Biochemist: The target is peptidase M52 from Micromonosporaceae, possibly one domain of it: MDGRRVVIGLGNEYRRDDAFGLRVLGELADRQAYDSRLRGVDLRISDGEPTRLLDAWAGAGLAVVIDVADAGGRRPGEWTERDLPDGAELSGAAAASGHAIGLGTTLALGRALGRLPDRLVALVTFADQFGFGTELSVPVAAAVQPVVDRVCALVGTR

The starting design is a 64-residue minibinder: VEEVEEEVDDDGRYFRYRYVAEASNGSRLYVDISFPGDVDEDARTAAMAFIRRIIRRWRALQRR

This is the structural model for those sequences.
């Protein structure tokens, strides 16, 4: 298995806070020429369609997935990190991401098909503005740089 | 490689946009997204402008 590192930004640019993963991916794309930790990393923007997501992360040494979830009772702009070793299931907000098919469903399918990365890390930011529009809400926009910084740290770790 | 498709299926019309590029140092940028047919045309246009700007900037920076 090669040590491929992939970072996947999930979302839809036309659904306000659902664009969070794409905004983080855009910042990473801008940094990649200047930050040696990102050298050789695969950057992927995806709408979360399961077969394409499986293709993106299968066989990778590290996959980092950036997504957003309905805040529920959490404060918008808060975010969590879930290190999802082989066999683990997503629960709570990450399983209920704002996409048509949840990240947890795709992970379960990948497990059943033997199509998982060696390590999967989910960075999930909580949000509550999913109407049509392109603007992130203020608290969700504020989480972009911290999550970008965390991705760079994760892909830079041996 | 850039591909734009408009398709009609059981759920109605949709557009798919795909882009793949690889830099000489092995870095890759992938885009594979779809827009349902009920997405407002102005919103789709703005979203594509955002995506293409990411691609254009990435390509320019990788050449440095």
């Amino acid at each position: 298995m090669d040590g491929r590192r992939v970072v996947i930004g999930l979302g839809n640019e036309y659904r306000r806070d659902d664009a969070f993963g794409l905004r983080v991916l855009g910042e990473l794309a801008d940094r990649q020429a200047y930050d040696s930790r990102l050298r050789g990393v695969d950057l992927r923007i995806s709408d979360g369609e399961p077969t394409r997501l499986l293709d993106a992360w299968a066989g990778a040494g590290l996959a980092v997935v950036i997504d957003v979830a309905d805040a529920g009772g959490r404060r918008p702009g808060e975010w969590t990190e879930r290190d999802l070793p082989d066999g683990a299931e997503l629960s709570g907000a990450a399983a209920a991401s704002g996409h048509a098919i949840g990240l947890g469903t795709t992970l379960a399918l990948g497990r059943a098909l033997g199509r998982l990365p060696d390590r999967l890390v989910a960075l999930v930011t909580f949000a509550d503005q999913f109407g049509f529009g392109t603007e992130l809400s203020v608290p969700v926009a504020a989480a972009v740089q911290p999550v970008v910084d965390r991705v760079c740290a994760l892909v830079g770790t041996r | 490689v850039e591909e734009v498709e408009e398709e009609v299926d059981d759920d109605g019309r949709y557009f798919r946009y795909r882009y793949v590029a690889e830099a000489s140092n092995g870095s890759r940028l992938y885009v594979d997204i779809s827009f349902p047919g009920d997405v407002d045309e102005d919103a789709r246009t703005a979203a594509m402008a955002f995506i293409r700007r990411i691609i254009r900037r990435w390509r320019a920076l990788q050449r440095r």

Where does it sit?

Structural biologist: Every structure and outcome here is computed, not measured. The binder's third strand pairs with the target's strand at L43 and I45. Its helix lies across target E13, L22, R23, G26, A29 and D30, while its F35 and V39 meet target Y14.

Biochemist: With that as the running best, step 1 changes the binder: L to F at position 29, F to E at position 50 and R to A at position 64.

Structural biologist: It ranks worse. Binder F50 rests against target E13, L22 and R23, but E50 keeps only E13, which probably repels it. Although F29 adds contact with target I45, binder S27 loses its hydrogen bonds. Position 64 has no lasting partner either way.

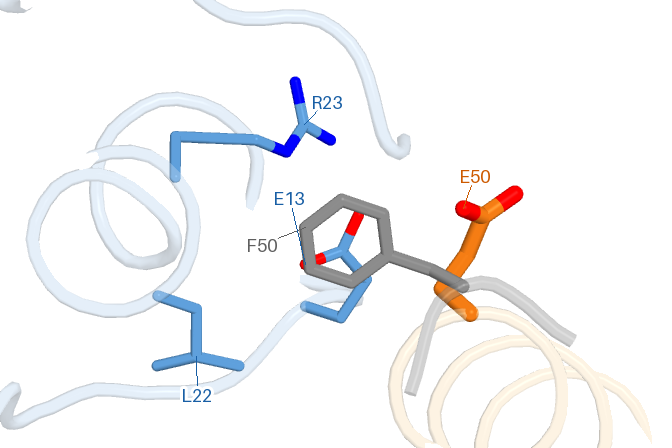
F to E at binder position 50, with the old side chain gray, the new orange, and target E13, L22 and R23 blue. These views use one predicted model apiece and draw its polar contacts as dashes; the discussion ignores those that don't recur across predictions.

Biochemist: What about A to L at position 47, R to Y at position 57 and Q to M at position 62?

Structural biologist: That ranks far worse, and the binder cannot be placed reliably. Tyrosine cannot reproduce R57's salt bridge to target D30, and leucine may crowd target E13, where A47 fits.

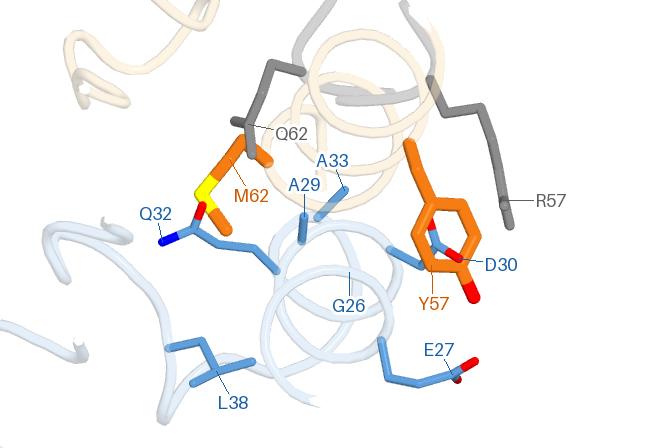
Binder Y57 and M62 replacing R57 and Q62, overlaid on the earlier pose near target D30, Q32 and A33.

Biochemist: Step 3 is D to L at position 32, I to R at position 33 and F to N at position 50.

Structural biologist: It is predicted to be strongly deleterious, with no dependable arrangement. The binder gives up both its acidic partner for target R52 and its ring against target L22.

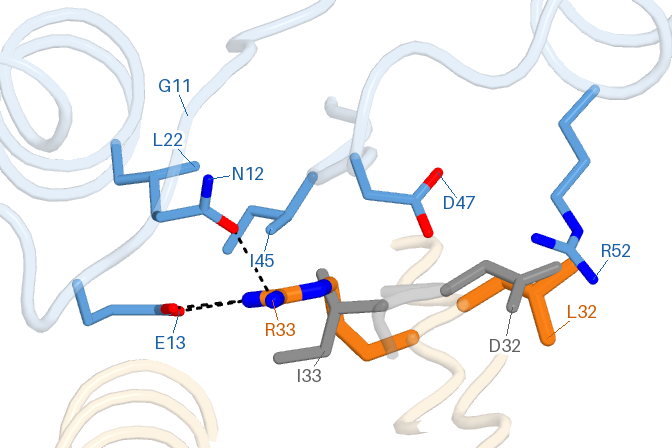
Binder R33 and L32 replacing I33 and D32, near target E13, I45 and R52.

Biochemist: And N to E at position 25, Y to W at position 30 and I to N at position 33?

Structural biologist: The modelled interaction gets weaker. N33 gains hydrogen bonds to target G11 and E13, but W30 lacks tyrosine's contact with target D42, and binder I51 leaves target I45. New hydrogen bonds evidently guarantee no gain.

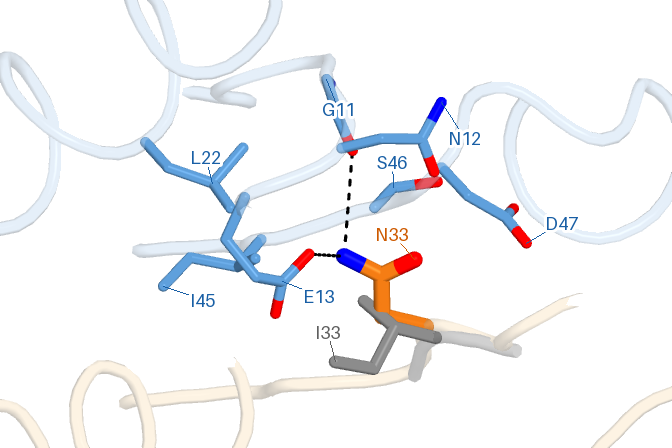
I to N at binder position 33, near target G11, E13 and D47.

Biochemist: Step 5 has V to T at position 31, R to H at position 57 and L to N at position 61.

Structural biologist: This ranks far worse, its placement uncertain. Hydrophobic groups touching target I45 and D30 become polar, and mostly uncharged histidine is probably a poor partner for that aspartate.

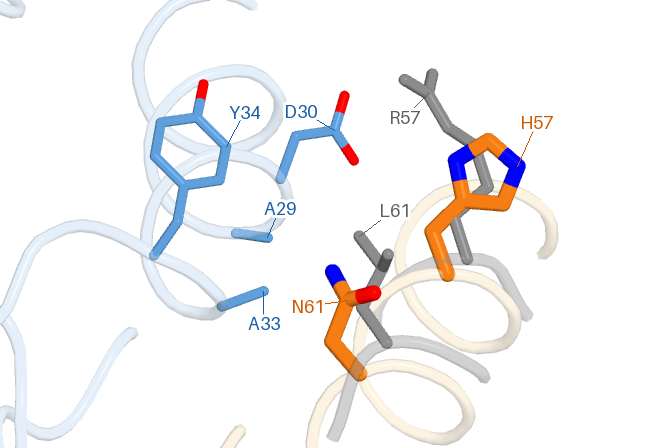
Binder N61 and H57 replacing L61 and R57, near target D30 and A33.

Biochemist: How about R to K at position 16, W to F at position 58 and L to F at position 61?

Structural biologist: The modelled interaction gets much weaker, leaving no trustworthy complex. Binder W58 touches target A29 and hydrogen-bonds to target Q32. Phenylalanine lacks its ring NH, which is one possible cause.

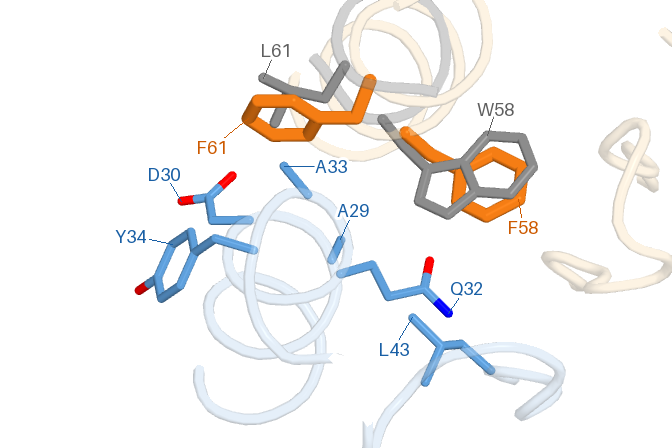
Binder F61 and F58 replacing L61 and W58, near target A29, D30 and Q32.

Biochemist: Step 7 brings I to T at position 33, A to F at position 43 and I to Q at position 54.

Structural biologist: It ranks far worse, and its contacts cannot be read reliably. The isoleucines lie against target S46 and G26, so polar replacements may loosen both strand and helix packing.

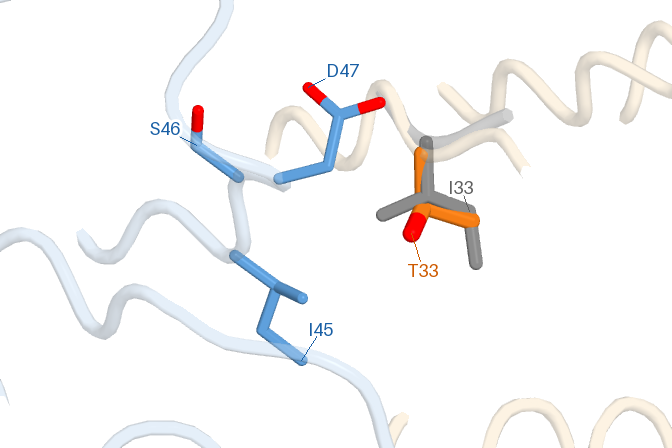
I to T at binder position 33, overlaid on the earlier pose near target I45, S46 and D47.

Biochemist: What of D to E at position 32, R to K at position 57 and R to K at position 64?

Structural biologist: These are predicted to be strongly deleterious, with no settled placement. Every charge is preserved, so the geometry of the salt bridges to target R52 and D30 may matter too.

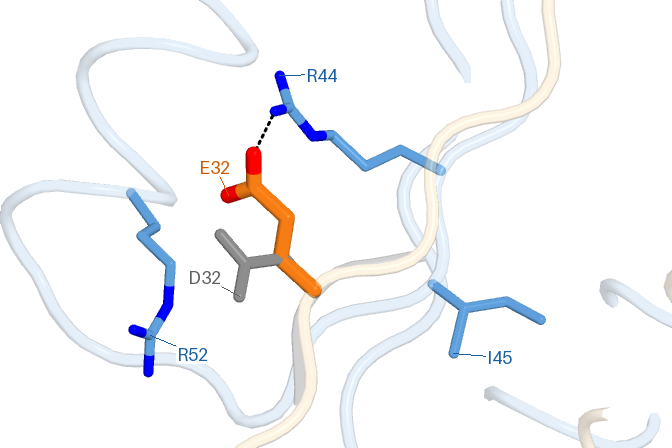
D to E at binder position 32, near target R44, I45 and R52.

Biochemist: Step 9 is S to N at position 34, R to H at position 57 and W to M at position 58.

Structural biologist: The design ranks far worse and finds no convincing fit. Removing the helix's salt bridge to target D30 along with its hydrogen bond to target Q32 plausibly unseats it.

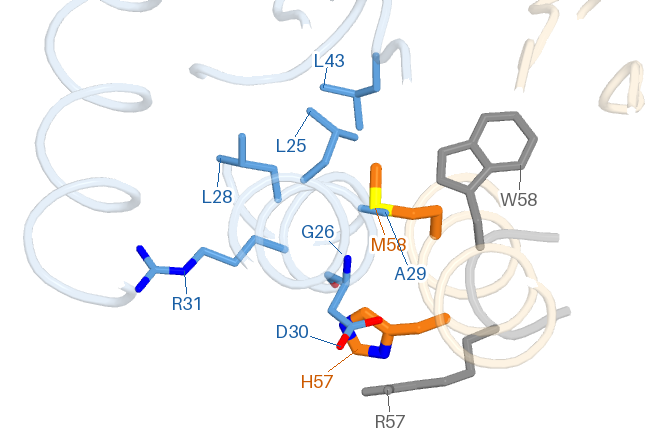
Binder M58 and H57 replacing W58 and R57, overlaid on the earlier pose near target A29 and D30.

Biochemist: And I to L at position 54, R to K at position 57 and R to M at position 64?

Structural biologist: That ranks worse. L54 still covers target G26 and K57 still bridges to target D30. Binder N25 loses target R39, but the strand gains hydrogen bonds to target D47, so the contacts offer no clear explanation.

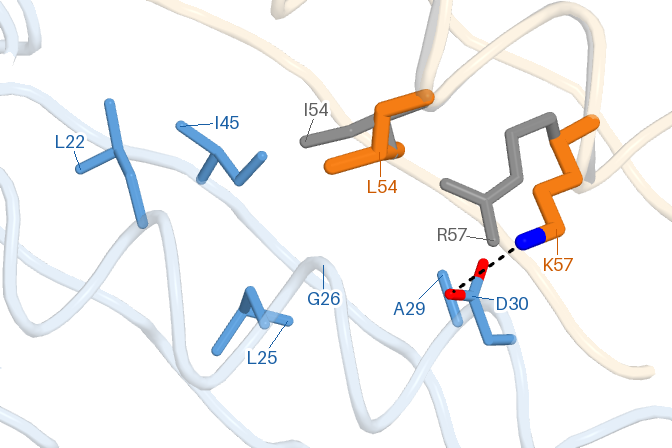
Binder L54 and K57 replacing I54 and R57, near target G26 and D30.

Biochemist: Step 11 has S to T at position 34, A to L at position 43 and F to W at position 50.

Structural biologist: It ranks better and becomes the running best, with all three carried forward. Binder A43 only grazes target Y14, whereas leucine reaches target Y14, F132 and G133. W50 keeps phenylalanine's partners, and T34 loses a backbone hydrogen bond to target D47. Covering the aromatic loop patch may drive the gain, though no replacement is isolated.

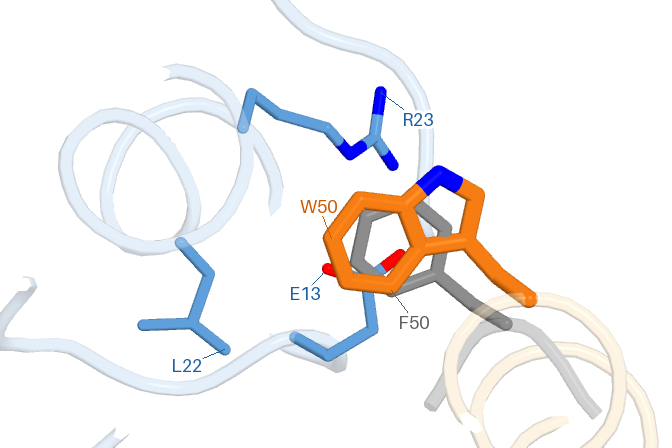
F to W at binder position 50, near target E13, L22 and R23.

Biochemist: From there, what about L to E at position 29, Y to A at position 30 and D to P at position 32?

Structural biologist: The modelled interaction gets much weaker, with no credible arrangement. Proline lacks the backbone NH used in strand pairing, and glutamate puts charge where leucine meets target L43. Both could disrupt the shared sheet.

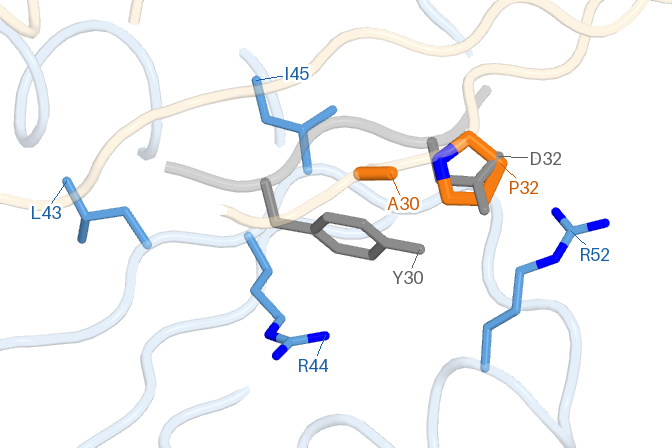
Binder P32 and A30 replacing D32 and Y30, overlaid on the earlier pose near target R44, I45 and R52.

Biochemist: Step 13 brings Y to F at position 30, D to R at position 32 and V to A at position 39.

Structural biologist: It ranks far worse, and the binder's position is unresolved. Arginine probably repels target R52, which aspartate attracts, and alanine offers target Y14 less surface than valine.

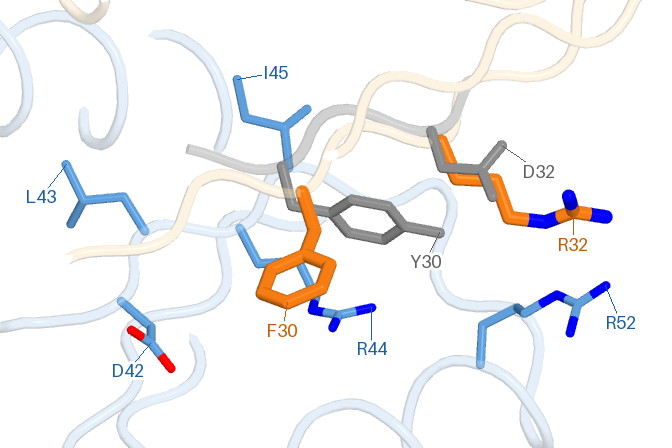
Binder R32 and F30 replacing D32 and Y30, near target R44 and R52.

Biochemist: How about Y to T at position 30, I to Q at position 33 and A to S at position 47?

Structural biologist: Together they are predicted to be beneficial, and all enter the running best. Where I33 hardly reaches the target, Q33 hydrogen-bonds to the backbone of target G11 and E13 and touches target L22. S47 adds a hydrogen bond to target E13. T30, well suited to a strand, preserves the backbone pairing and contact with target R44. Satisfying the target loop's polar groups plausibly helps, but the credit is shared.

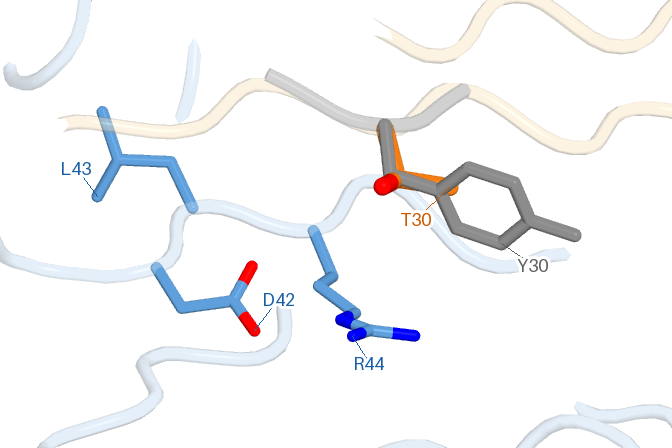
Y to T at binder position 30, near target D42, L43 and R44.

Biochemist: Step 15 is D to E at position 38, S to A at position 47 and W to R at position 50.

Structural biologist: It is predicted to be neutral, so the running best stays. A47 loses the hydrogen bond to target E13. R50 gives up target L22 and G26 and sits by the target's acidic E13 and basic R23. New packing of E38 against target F132 may compensate.

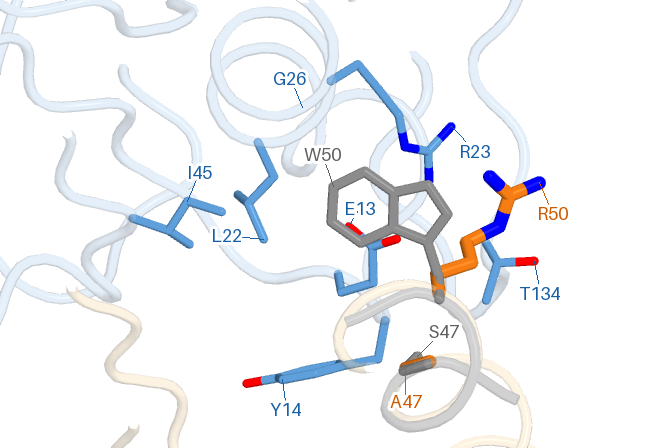
Binder R50 and A47 replacing W50 and S47, near target E13, L22 and R23.

Biochemist: And R to H at position 18, T to I at position 30 and W to F at position 50?

Structural biologist: That ranks about the same and is not kept. H18 trades a like-charge approach to target R52 for a hydrogen bond, and I30 adds target D42, while the smaller F50 loses target L22 and G26. These effects may cancel.

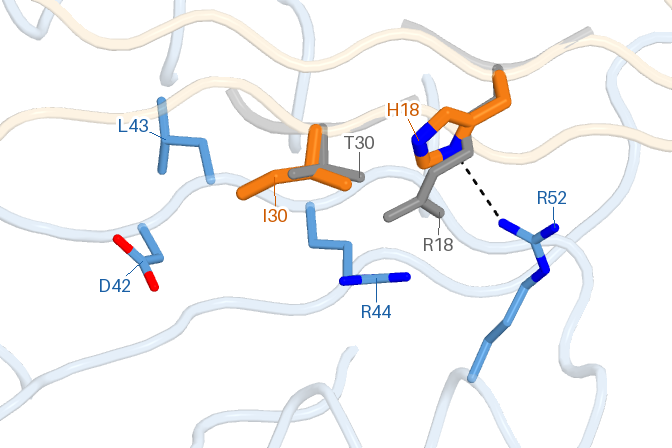
Binder I30 and H18 replacing T30 and R18, near target D42, R44 and R52.

Biochemist: Step 17 has N to L at position 25, D to M at position 38 and R to N at position 57.

Structural biologist: The modelled interaction gets weaker. L25 keeps target R39 and M38 gains target F132, but the salt bridge to target D30 disappears, as does binder S47's hydrogen bond. Those losses probably outweigh the packing.

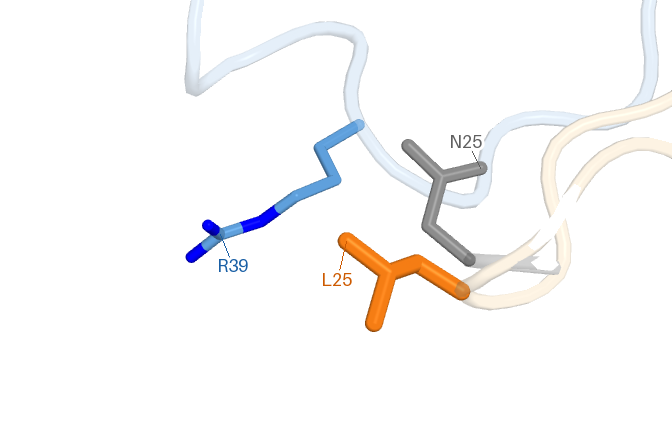
N to L at binder position 25, near target R39.

Biochemist: What of Q to H at position 33, A to L at position 46 and S to A at position 47?

Structural biologist: They are predicted to be deleterious. H33 keeps the bond to target E13's backbone but exchanges target G11 and L22 for N12 and Y14, and A47 lacks serine's hydrogen bond. L46 reaches target T134, apparently without making up the difference.

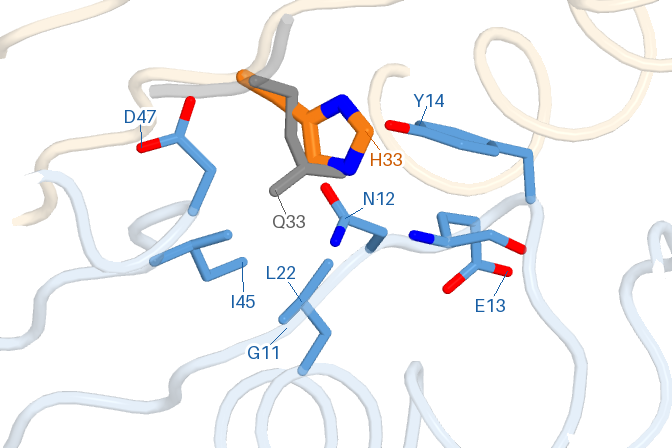
Q to H at binder position 33, near target G11, N12, E13 and Y14.

Biochemist: Step 19 is R to Q at position 18, G to Y at position 26 and F to Y at position 35.

Structural biologist: It ranks worse. Q18 removes a positive charge near target R52, but binder R16 approaches instead. Y26 only skims target G40, and Y35 stays on target Y14. The cost may be indirect, since binder Q33 loses target E13 and L22, and W50 loses target G26.

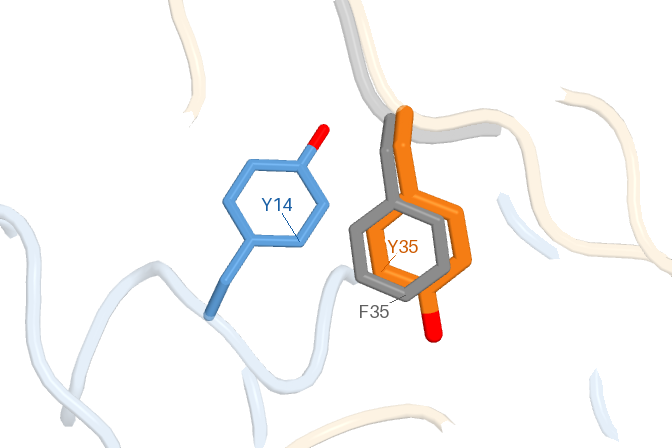
F to Y at binder position 35, near target Y14.

Biochemist: Which design is best overall?

Structural biologist: The one from step 14, carrying T30, Q33, T34, L43, S47 and W50, which ranks far better than the start: VEEVEEEVDDDGRYFRYRYVAEASNGSRLTVDQTFPGDVDEDLRTASMAWIRRIIRRWRALQRR

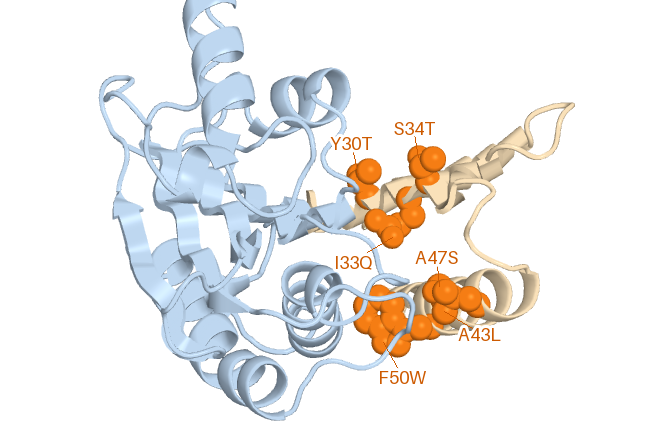
The final complex, with the target pale blue, the binder pale orange and side chains differing from the start as orange spheres.

Biochemist: What does this target want from a binder?

Structural biologist: The predictions favor a binder strand paired through positions 28 to 34, with hydrophobic L29 and V31 against target L43 and I45, D32 facing target R52, and Q33 reaching the backbone of target G11 and E13. Position 30 accepts threonine or isoleucine. Hydrophobic binder F35, P36, V39 and L43 gather around target Y14.

Along the helix, they favor a small residue at 47 beside target E13, a large one at 50, I54 over target G26, R57 for target D30 and W58 for target Q32. Because replacements come in groups, each preference is an inference. The predictions argue against replacing binder D32, R57 or W58, putting proline in the paired stretch of strand, making positions 29, 31 or 54 polar, or placing an acid at 50 next to target E13.